# Antibody Fv variants against chloroplast IF-1

The target is the S1-like domain of chloroplastic translation initiation factor IF-1 from Mesembryanthemum crystallinum.

Target sequence: GGSPSVQEQKWIHEGVITESLPNGMFWVKLDNCEDLVLGYISGRIRRSFIRVLPGDRVKIEVSRYDSTRGRITYRLR

Starting heavy and light chains, each numbered sequentially: VH: QVQLVQSGAEVKKPGASVKVSCKASGYTFAVQNDNWVRQAPGQGLEWMGDINPDFNSIQYDKKFQGRVTMTRDTSISTAYMELSRLRSDDTAVYYCARLLVDPKTRSVDAVWGQGTTVTVSS VL: DIQMTQSPSFLSASVGDRVTITCRASQGIYKGLAWYQQKPEKAPKRLIYAASTLDSGVPSRFSGSGSGTEFTLTISSLQPEDFATYYCQQNTYISWTFGQGTKLEIK

Backbone model:
């Protein structure tokens, strides 16, 4: 019994890189809306030597409590 | 409008450590990425690394890996760079440079501190 | 990793002259290039970012062009306050790389 619990989840989205920014940051346009999200490449992408460039499709983890930023975890083809 | 004020000049002996602070004034919702850059006397600019607490990321140039530690105390909007095992060729002016990236306006602003002179002499 | 080479290293010019400084990257950096101005005993000041976009408050006599590996900074009519050292900076990738600098002196 007791109180219902609230569990924070990160939302996984797909989008397109529209612009590169300094220090591994990028503007990402999400597929499911017209919003731009400030993305940062994950350490996994950096260690894999995968380069992320404008035009690339990516998966990005976005908190539902702060949808303005997220972590880029995958480069899609 | 954000301004960065750094801690004052330091004179150190070889083998010591130095910790430079960089305090921001002004308020912003922007993502703030702090870069540290140094400049030896009469020389060019040398990037040391960056820290971004919003993305839980820290990156050091490999020249400084193992000797540098960068932190940020977001509660007082202050970044720190600590360099250990100092030697004479670490004598330089150390700058903090903060990128301010605003997701709403899409602005990418750069603000530099005034610099902190660190002199390492025996 | 990425090397940035500026030319010339030194430039002597008169007030009113047109000045061009070139920056070459050792590999493609797209448009991720900034130009900085640094006066003696002062912090660097960003003039141009994304190769050609002027920062707020920078006089229109400054302009930037280029993409890929070759970039230029142009001052169309040199003013007395423009004596400084100029640096290009790549920022396309995670780290920053600065050129060695171009010192602009009065003739």
């Amino acid at each position: 019994g007791g109180s219902p619990s609230v569990q924070e989840q990160k939302w996984i989205h797909e989008g397109v890189i529209t612009e590169s920014l300094p220090n591994g940051m990028f503007w990402v346009k999400l597929d499911n809306c017209e919003d731009l999200v400030l993305g940062y490449i994950s350490g996994r992408i950096r260690r894999s030597f995968i380069r992320v460039l404008p035009g690339d499709r990516v998966k990005i983890e976005v908190s539902r409590y702060d949808s303005t930023r997220g972590r880029i975890t995958y480069r899609l083809r | 409008q954000v301004q960065l004020v750094q801690s004052g000049a330091e004179v150190k002996k070889p083998g010591a450590s130095v910790k430079v602070s960089c305090k921001a004034s002004g308020y912003t919702f922007a993502v703030q990425n702090d870069n540290w850059v140094r400049q030896a006397p009469g020389q060019g600019l040398e990037w040391m690394g960056d820290i971004n607490p919003d993305f839980n990321s820290i990156q050091y140039d490999k020249k400084f890996q193992g000797r540098v530690t960068m932190t940020r105390d977001t509660s007082i909007s202050t970044a720190y760079m600590e360099l250990s095992r100092l030697r004479s060729d670490d004598t330089a002016v150390y700058y903090c440079a903060r990128l301010l990236v605003d997701p709403k306006t899409r602005s990418v602003d750069a603000v530099w501190g005034q610099g902190t002179t660190v002199t390492v002499s025996s | 990793d990425i090397q940035m080479t500026q030319s010339p290293s030194f430039l002597s010019a008169s007030v009113g002259d047109r000045v061009t400084i070139t920056c070459r990257a050792s590999q493609g950096i797209y448009k991720g290039l900034a130009w900085y101005q640094q006066k003696p005993e002062k912090a660097p000041k960003r003039l141009i970012y994304a190769a050609s976009t002027l920062d707020s408050g920078v006089p229109s006599r400054f302009s930037g062009s280029g993409s890929g590996t070759e970039f230029t900074l142009t001052i169309s009519s040199l003013q007395p306050e423009d004596f400084a050292t100029y640096y290009c900076q790549q920022n396309t990738y995670i780290s920053w790389t600065f050129g060695q600098g171009t010192k602009l002196e009065i003739k």

All structures and effects described here are computed predictions, not measurements.

## The light chain loops

Round 1 mutates light Tyr30 to Phe, and predicted binding is about the same. In CDR-L1, the tyrosine rests against target Pro54, while the phenylalanine touches both target Leu53 and Pro54. The hydroxyl seems dispensable beside this nonpolar patch. The starting design is kept.

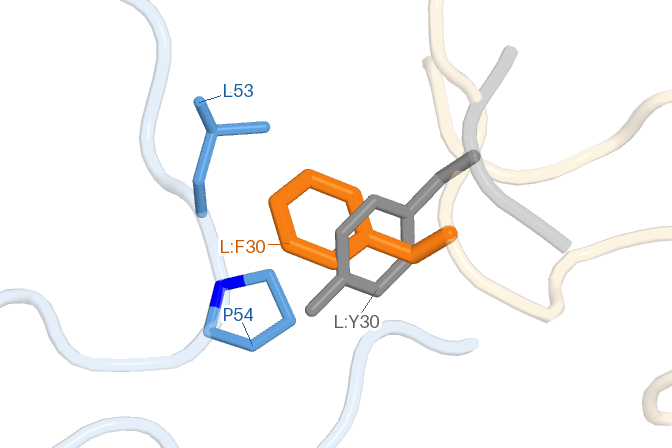
Light Tyr30 to Phe beside target Leu53 and Pro54, with the old side chain gray, the new one orange and target residues blue. These views use one predicted model apiece and draw its polar contacts as dashes; the text goes by what most predictions agree on, which may be fewer bonds.

Round 2 changes light Ile94 to Val, which comes out level in the prediction. Both versions of this CDR-L3 residue lie against target Arg46 and hydrogen bond to target Asn23 through the backbone. The shorter valine no longer reaches target Ile41, apparently at little cost. Isoleucine stays.

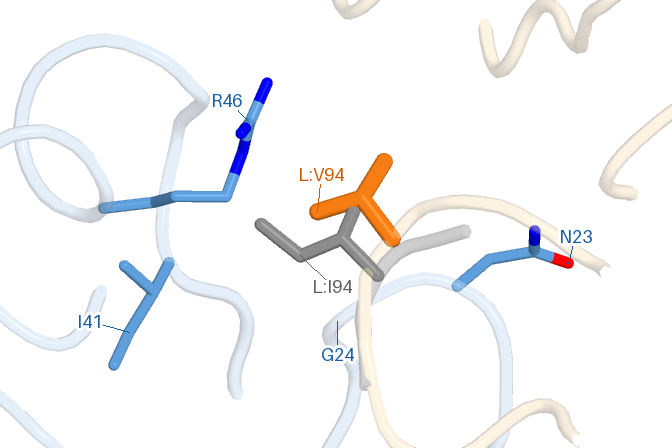
Light Ile94 to Val, with target Asn23, Ile41 and Arg46.

Round 3 combines heavy Asp102 to Leu with light Trp96 to Gln, and the pair is predicted to impair binding. The antibody adopts a different pose. Heavy Asp102 in CDR-H3 only grazes target Trp27, whereas the leucine meets target Tyr65. In CDR-L3, the tryptophan's contact with target Asn23 is gone, and the glutamine just brushes target Arg69. Either mutation could drive the rearrangement, and neither is kept.

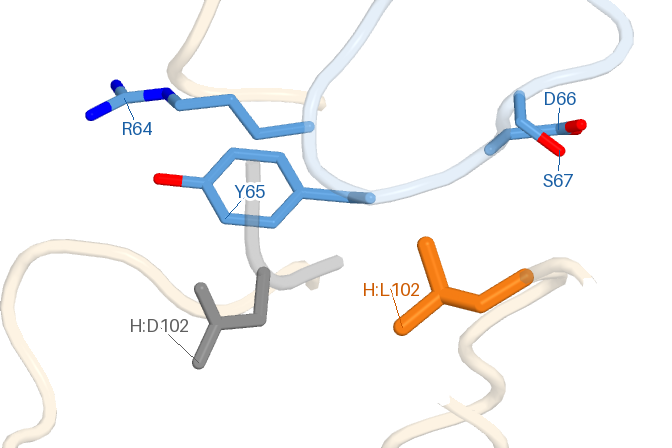
Heavy Asp102 to Leu near target Arg64, Tyr65 and Asp66, with the old binder overlaid on the new pose.

Round 4 takes light Trp96 to Tyr, and the modelled interface improves. The smaller ring still lies against target Asn23, but the pose shifts. Heavy Asn33 gains a hydrogen bond to that asparagine, and heavy Phe29 and Val31 reach target Arg69, while heavy Phe55 leaves target Met25 and Leu38. Tyrosine may preserve an aromatic face for the asparagine while giving CDR-H1 room to settle. This becomes the best design so far.

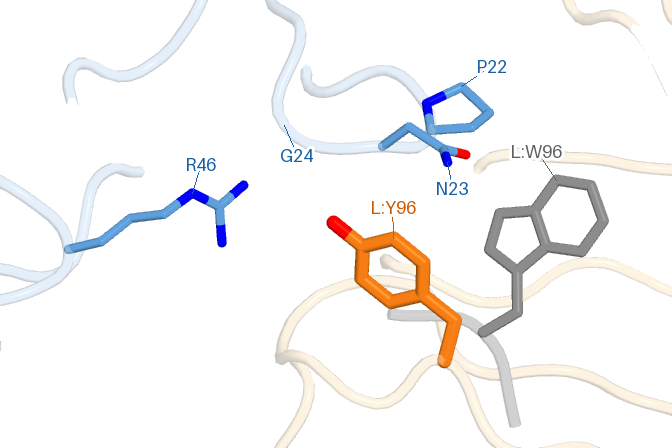
Light Trp96 to Tyr, with target Pro22, Asn23, Gly24 and Arg46.

Round 5 mutates light Tyr30 to Trp, with no appreciable change in predicted binding. In the current pose the tyrosine contacts target Arg51 and Leu53, and the tryptophan instead covers target Ser20, Leu53 and Pro54. Together with round 1, this suggests that the patch accepts aromatic rings of different sizes. The tyrosine is retained.

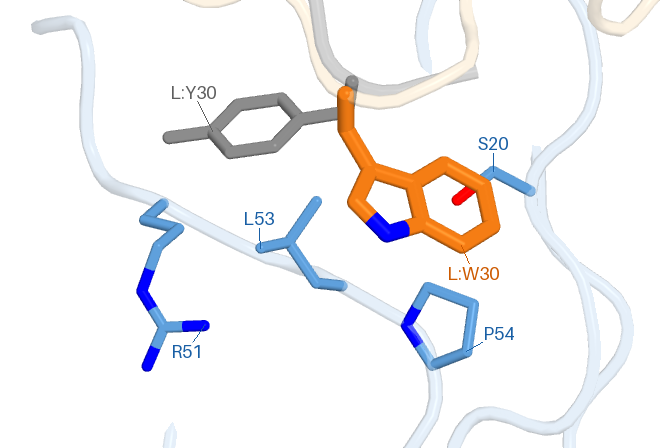
Light Tyr30 to Trp, with target Ser20, Arg51, Leu53 and Pro54.

## The heavy chain loops near target Arg69 and Trp27

Round 6 changes heavy Ala30 to Tyr, and the modelled interface is neither better nor worse. The alanine in CDR-H1 scarcely reaches target Arg69, and the tyrosine finds no lasting partner. A large ring probably adds little when it has no target surface to cover. Alanine stays.

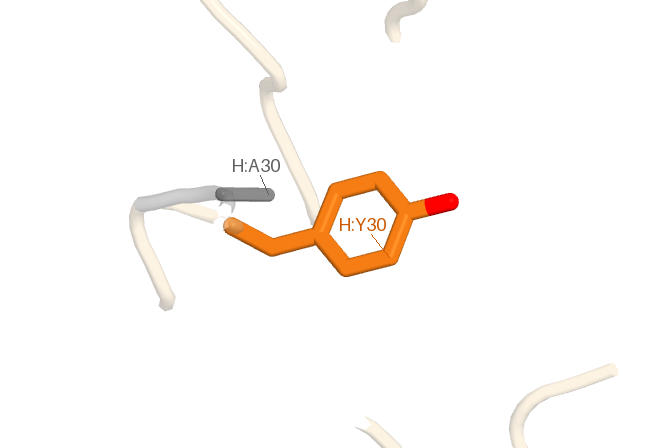
Heavy Ala30 to Tyr, with no target residue near enough to be drawn.

Round 7 pairs heavy Phe55 to Met with heavy Arg106 to Phe, and the design comes out far behind in the prediction. Before the change, heavy Phe55 in CDR-H2 sits against target Tyr40 and Gly70, with a backbone hydrogen bond to target Arg71. Heavy Arg106 in CDR-H3 lies along target Trp27 and Leu36.

The variant cannot be placed reliably on the target, so its contacts are unknown. Losing a flat ring beside the target tyrosine could matter, as could losing a long, positive side chain beside the target tryptophan. The two effects cannot be separated, and both mutations are dropped.

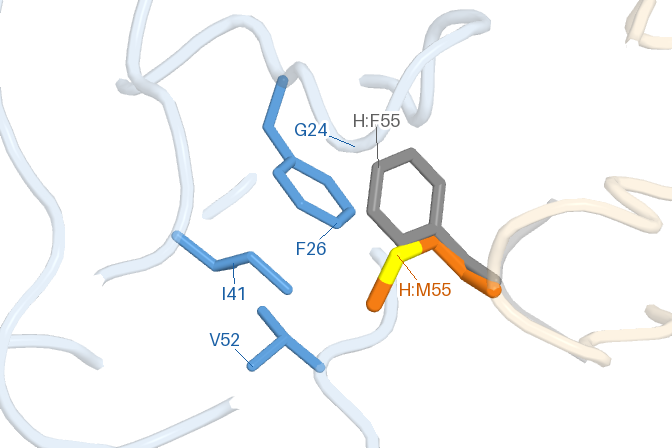
Heavy Phe55 to Met near target Gly24, Phe26, Ile41 and Val52, with the old binder overlaid on the new pose.

Round 8 introduces heavy Phe29 to Asp and heavy Lys104 to Arg, and the result is predicted to bind slightly more tightly. Heavy position 29 keeps its backbone hydrogen bond to target Arg69, and a negative side chain may suit that positive neighbour. Heavy Lys104 has no stable contact, while its replacement comes close to target Arg69, a meeting of like charges with no obvious benefit. Both mutations are carried forward.

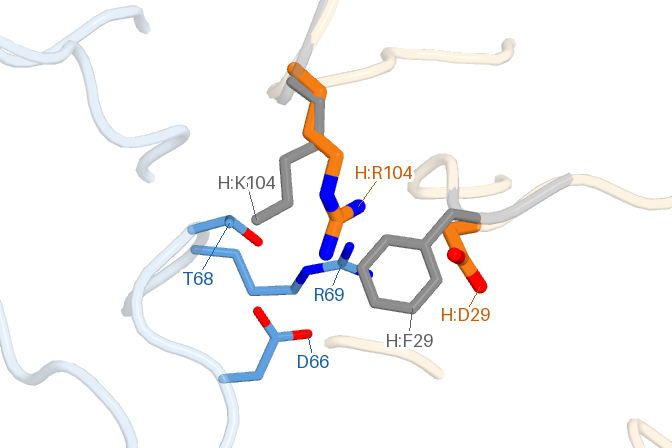
Heavy Phe29 to Asp and heavy Lys104 to Arg, with target Asp66, Thr68 and Arg69.

Round 9 returns heavy Arg104 to Lys, and the prediction is essentially unchanged. The close approach to target Arg69 disappears, and the lysine again has no regular partner. This points to heavy Asp29 as the likelier source of the previous gain, though the difference is small. The best design so far keeps the arginine.

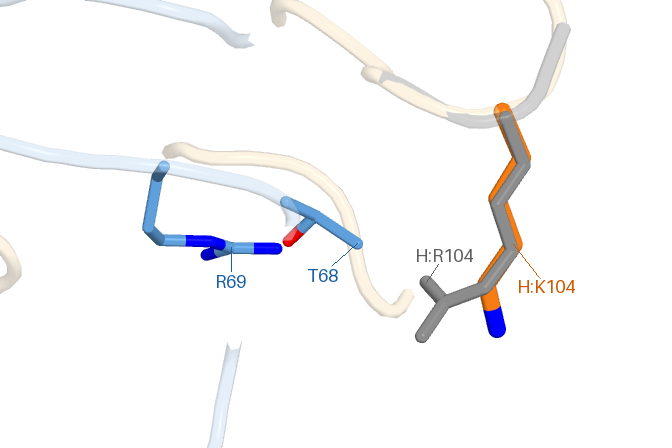
Heavy Arg104 to Lys, with target Thr68 and Arg69.

Round 10 mutates heavy Arg106 to Lys, and predicted binding holds steady. Either side chain lies against target Trp27 and Leu36. Both offer a hydrocarbon stretch ending in a positive charge, chemistry that suits a tryptophan ring, so arginine's particular head group seems unnecessary. The mutation is not adopted.

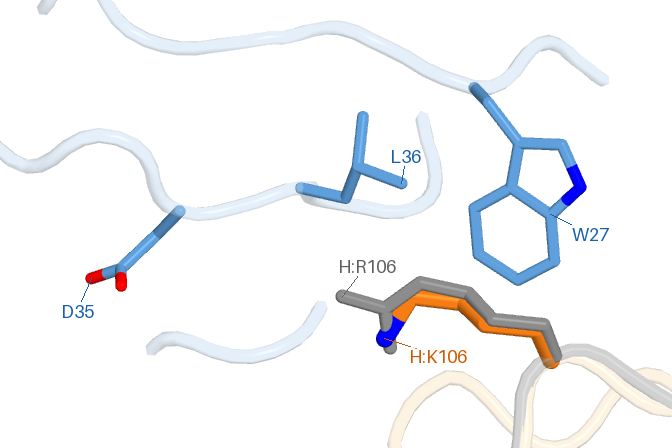
Heavy Arg106 to Lys, with target Trp27, Asp35 and Leu36.

## Target Asn23 and the rim of the interface

Round 11 combines heavy Ala30 to Tyr with light Tyr96 to Gln, and the modelled interface deteriorates. Heavy Tyr30 again makes no lasting contact. Light Gln96 hydrogen bonds to target Asn23, in place of the ring that lies against it. Since the heavy mutation alone is neutral in round 6, the glutamine is the likelier cause, suggesting that a hydrogen bond cannot replace the aromatic surface. Neither mutation is kept.

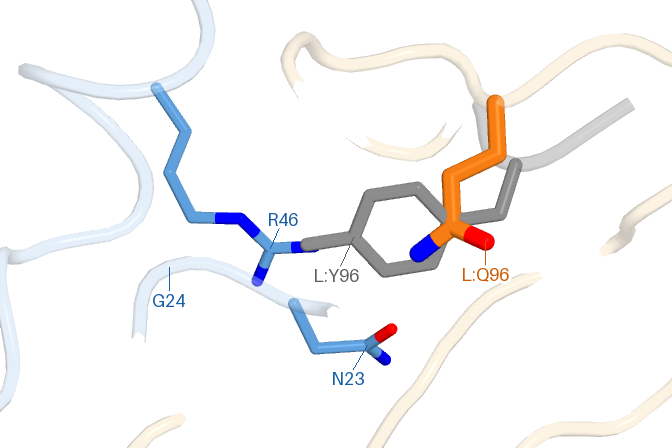
Light Tyr96 to Gln, with target Asn23, Gly24 and Arg46.

Round 12 changes heavy Arg104 to Asn, which ties with the best design so far in the prediction. The asparagine removes the positive charge near target Arg69 and only skims target Thr68. With lysine, arginine and asparagine faring alike, this CDR-H3 position appears to contribute little. Arginine remains.

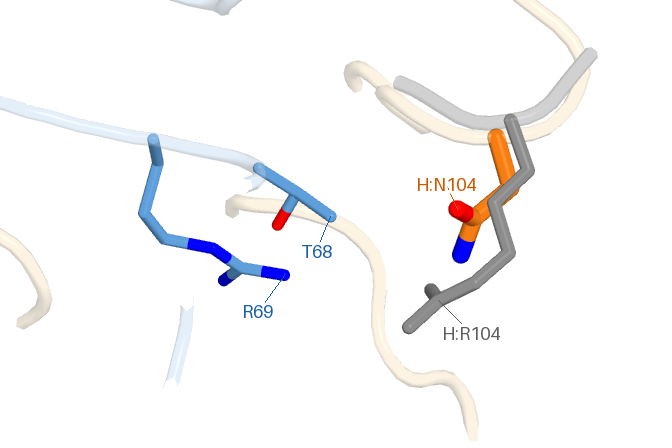
Heavy Arg104 to Asn, with target Thr68 and Arg69.

Round 13 takes heavy Asp50 to Ser, and the variant is predicted to bind more weakly. The aspartate in CDR-H2 hydrogen bonds to target Asn23, which the shorter serine hardly reaches. Backbone hydrogen bonds also disappear between light Asn91 and target Asn23, and between heavy Phe55 and target Arg71. The aspartate may help position the surrounding loops, and it is retained.

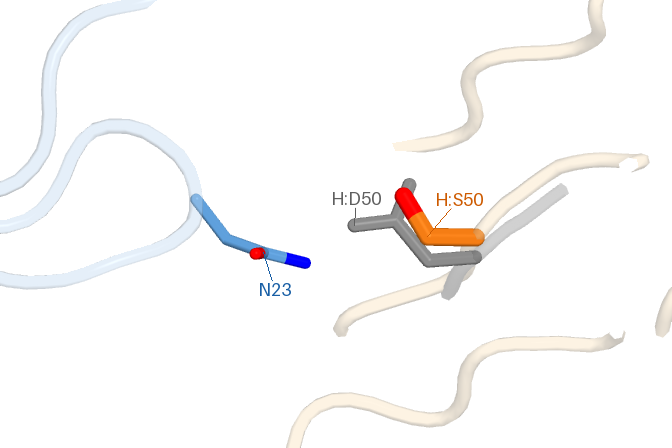
Heavy Asp50 to Ser, with target Asn23.

Round 14 introduces heavy Gln32 to Tyr and heavy Asp109 to Glu, leaving predicted binding much as it is. Neither position engages the target consistently, before or after. Elsewhere, target Arg69 trades a salt bridge with heavy Asp54 for one with heavy Asp29, and heavy Asp50 loses its hydrogen bond to target Asn23. The gains and losses may cancel. The pair is not carried forward.

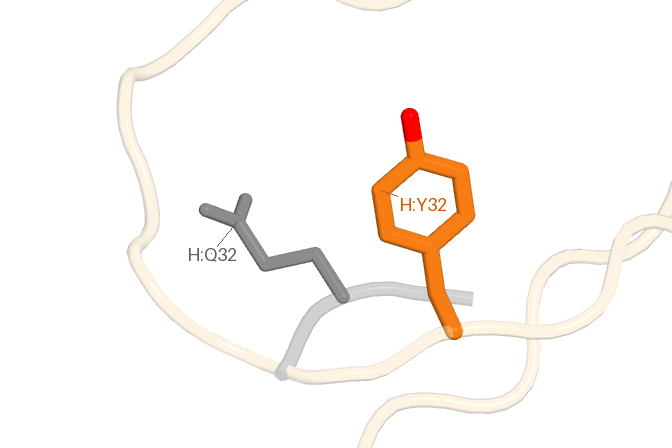
Heavy Gln32 to Tyr, with no target residue close enough to appear.

Round 15 mutates light Tyr96 to Pro, which is predicted to impair binding. Proline loses the tyrosine's contact with target Asn23, and the backbone hydrogen bond from light Asn91 to that residue also goes. The missing aromatic face is a plausible cause, and proline's constrained backbone may also disturb CDR-L3. Tyrosine stays.

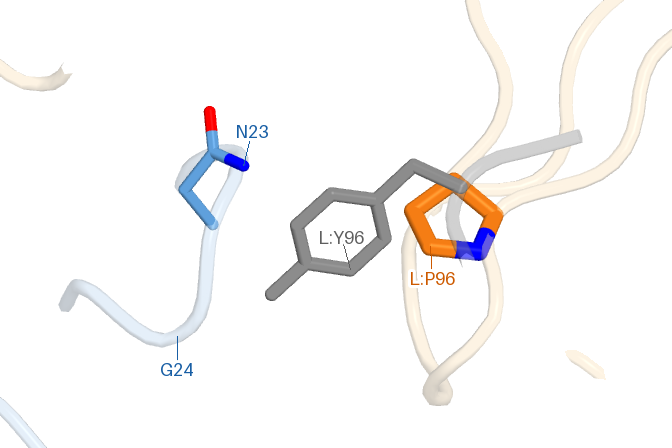
Light Tyr96 to Pro, with target Asn23 and Gly24.

Round 16 pairs heavy Asp109 to Glu with light Tyr96 to Trp, and the design comes out slightly behind in the prediction. Heavy position 109 still has no stable contact. The tryptophan touches target Asn23 and hydrogen bonds to it, but heavy Asn33 and Asp50 lose their own hydrogen bonds there. In line with round 4, the bulkier ring probably fits this shared site less well. Both mutations are set aside.

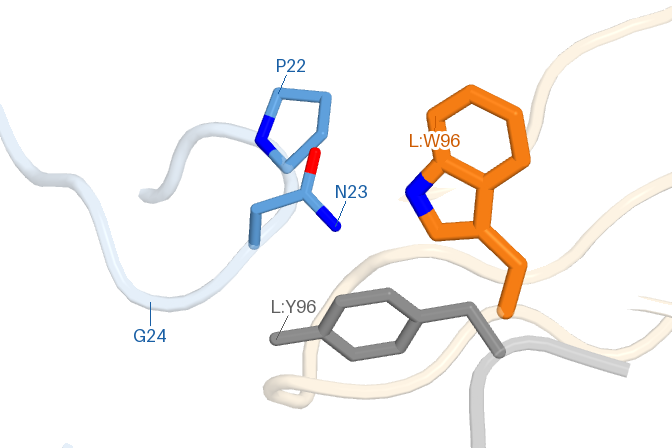
Light Tyr96 to Trp, with target Pro22, Asn23 and Gly24.

## CDR-H2 at target Met25 and Tyr40

Round 17 changes heavy Asn52 to Val, which is predicted to improve binding. The asparagine makes only glancing contact with target Met25 and Tyr40, whereas valine sits against the tyrosine. Heavy Val31 and Asn33 also gain contact with target Met25. A compact nonpolar group probably suits this surface better than an amide does.

The hydrogen bond from heavy Asp50 to target Asn23 is lost despite the gain, so that bond alone is unlikely to explain round 13. Heavy Val52 joins the best design so far.

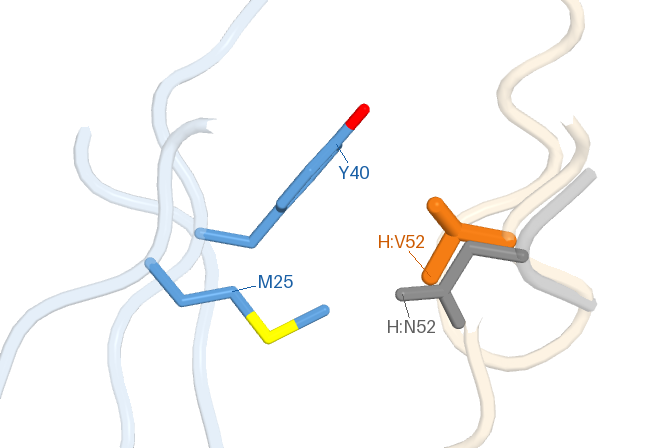
Heavy Asn52 to Val, with target Met25 and Tyr40.

Round 18 takes heavy Val52 to Phe, and the modelled interface deteriorates. The ring reaches target Met25 as well as Tyr40, but heavy Val31 and Asn33 lose their hold on that methionine, and heavy Phe55 parts from target Arg69. The larger side chain seems to gain its contact at its neighbours' expense. Valine is kept.

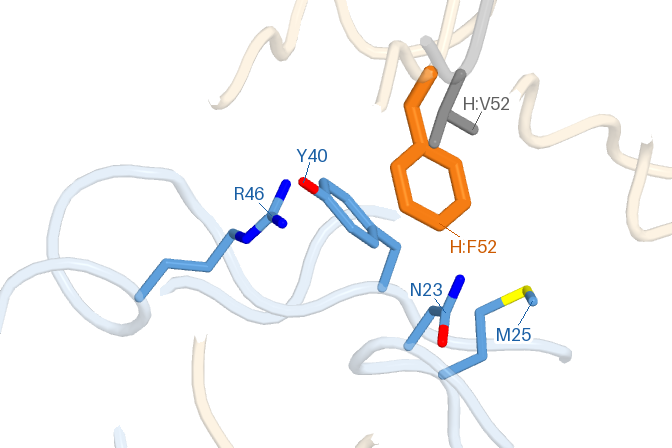
Heavy Val52 to Phe, with target Asn23, Met25, Tyr40 and Arg46.

## The interface as a whole

The best design overall comes from round 17 and carries light Trp96 to Tyr, heavy Phe29 to Asp, heavy Lys104 to Arg and heavy Asn52 to Val. It comes out far ahead of the start in the prediction, and its interface is modelled with confidence.

Final sequences: VH: QVQLVQSGAEVKKPGASVKVSCKASGYTDAVQNDNWVRQAPGQGLEWMGDIVPDFNSIQYDKKFQGRVTMTRDTSISTAYMELSRLRSDDTAVYYCARLLVDPRTRSVDAVWGQGTTVTVSS VL: DIQMTQSPSFLSASVGDRVTITCRASQGIYKGLAWYQQKPEKAPKRLIYAASTLDSGVPSRFSGSGSGTEFTLTISSLQPEDFATYYCQQNTYISYTFGQGTKLEIK

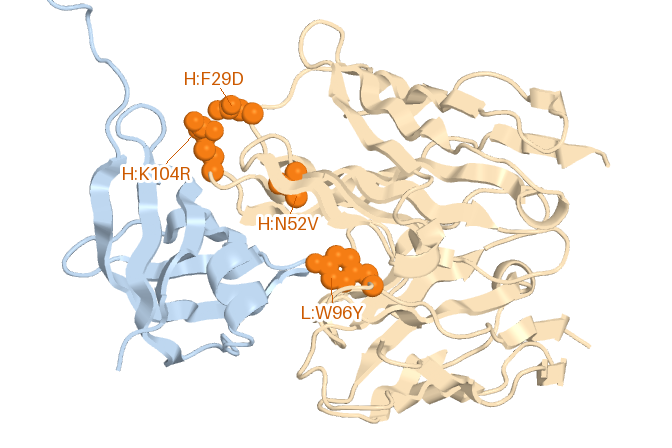
The whole final complex, with the target pale blue, the binder pale orange and the side chains that differ from the start as orange spheres.

The predictions favor a binder that surrounds target Asn23 with an aromatic face and polar partners. Tyrosine is the preferred residue among those tried at light position 96, with tryptophan next. Heavy Asn33, heavy Asn35 and the backbone of light Asn91 supply hydrogen bonds, although these positions are not varied. At heavy position 50, aspartate is favored over serine.

Across target Met25, Trp27, Leu38 and Tyr40, the predictions favor nonpolar contact of a fitting size, most clearly from valine at heavy position 52. Heavy Val31, Leu99, Val101 and Pro103 also cover this surface, but are untested. A ring at heavy position 55 and a long positive side chain at heavy position 106 look worth keeping. Near target Arg69, heavy Asp54 provides a salt bridge, and heavy Asp29 may add a little.

Light position 30 accepts each aromatic residue tried, light position 94 takes isoleucine or valine, and heavy positions 30, 32, 104 and 109 show little preference. The changes to avoid, on these predictions, are removing the aromatic ring at light position 96, shortening heavy Asp50 to serine, placing a bulky ring at heavy position 52, and combining heavy Phe55 to Met with heavy Arg106 to Phe.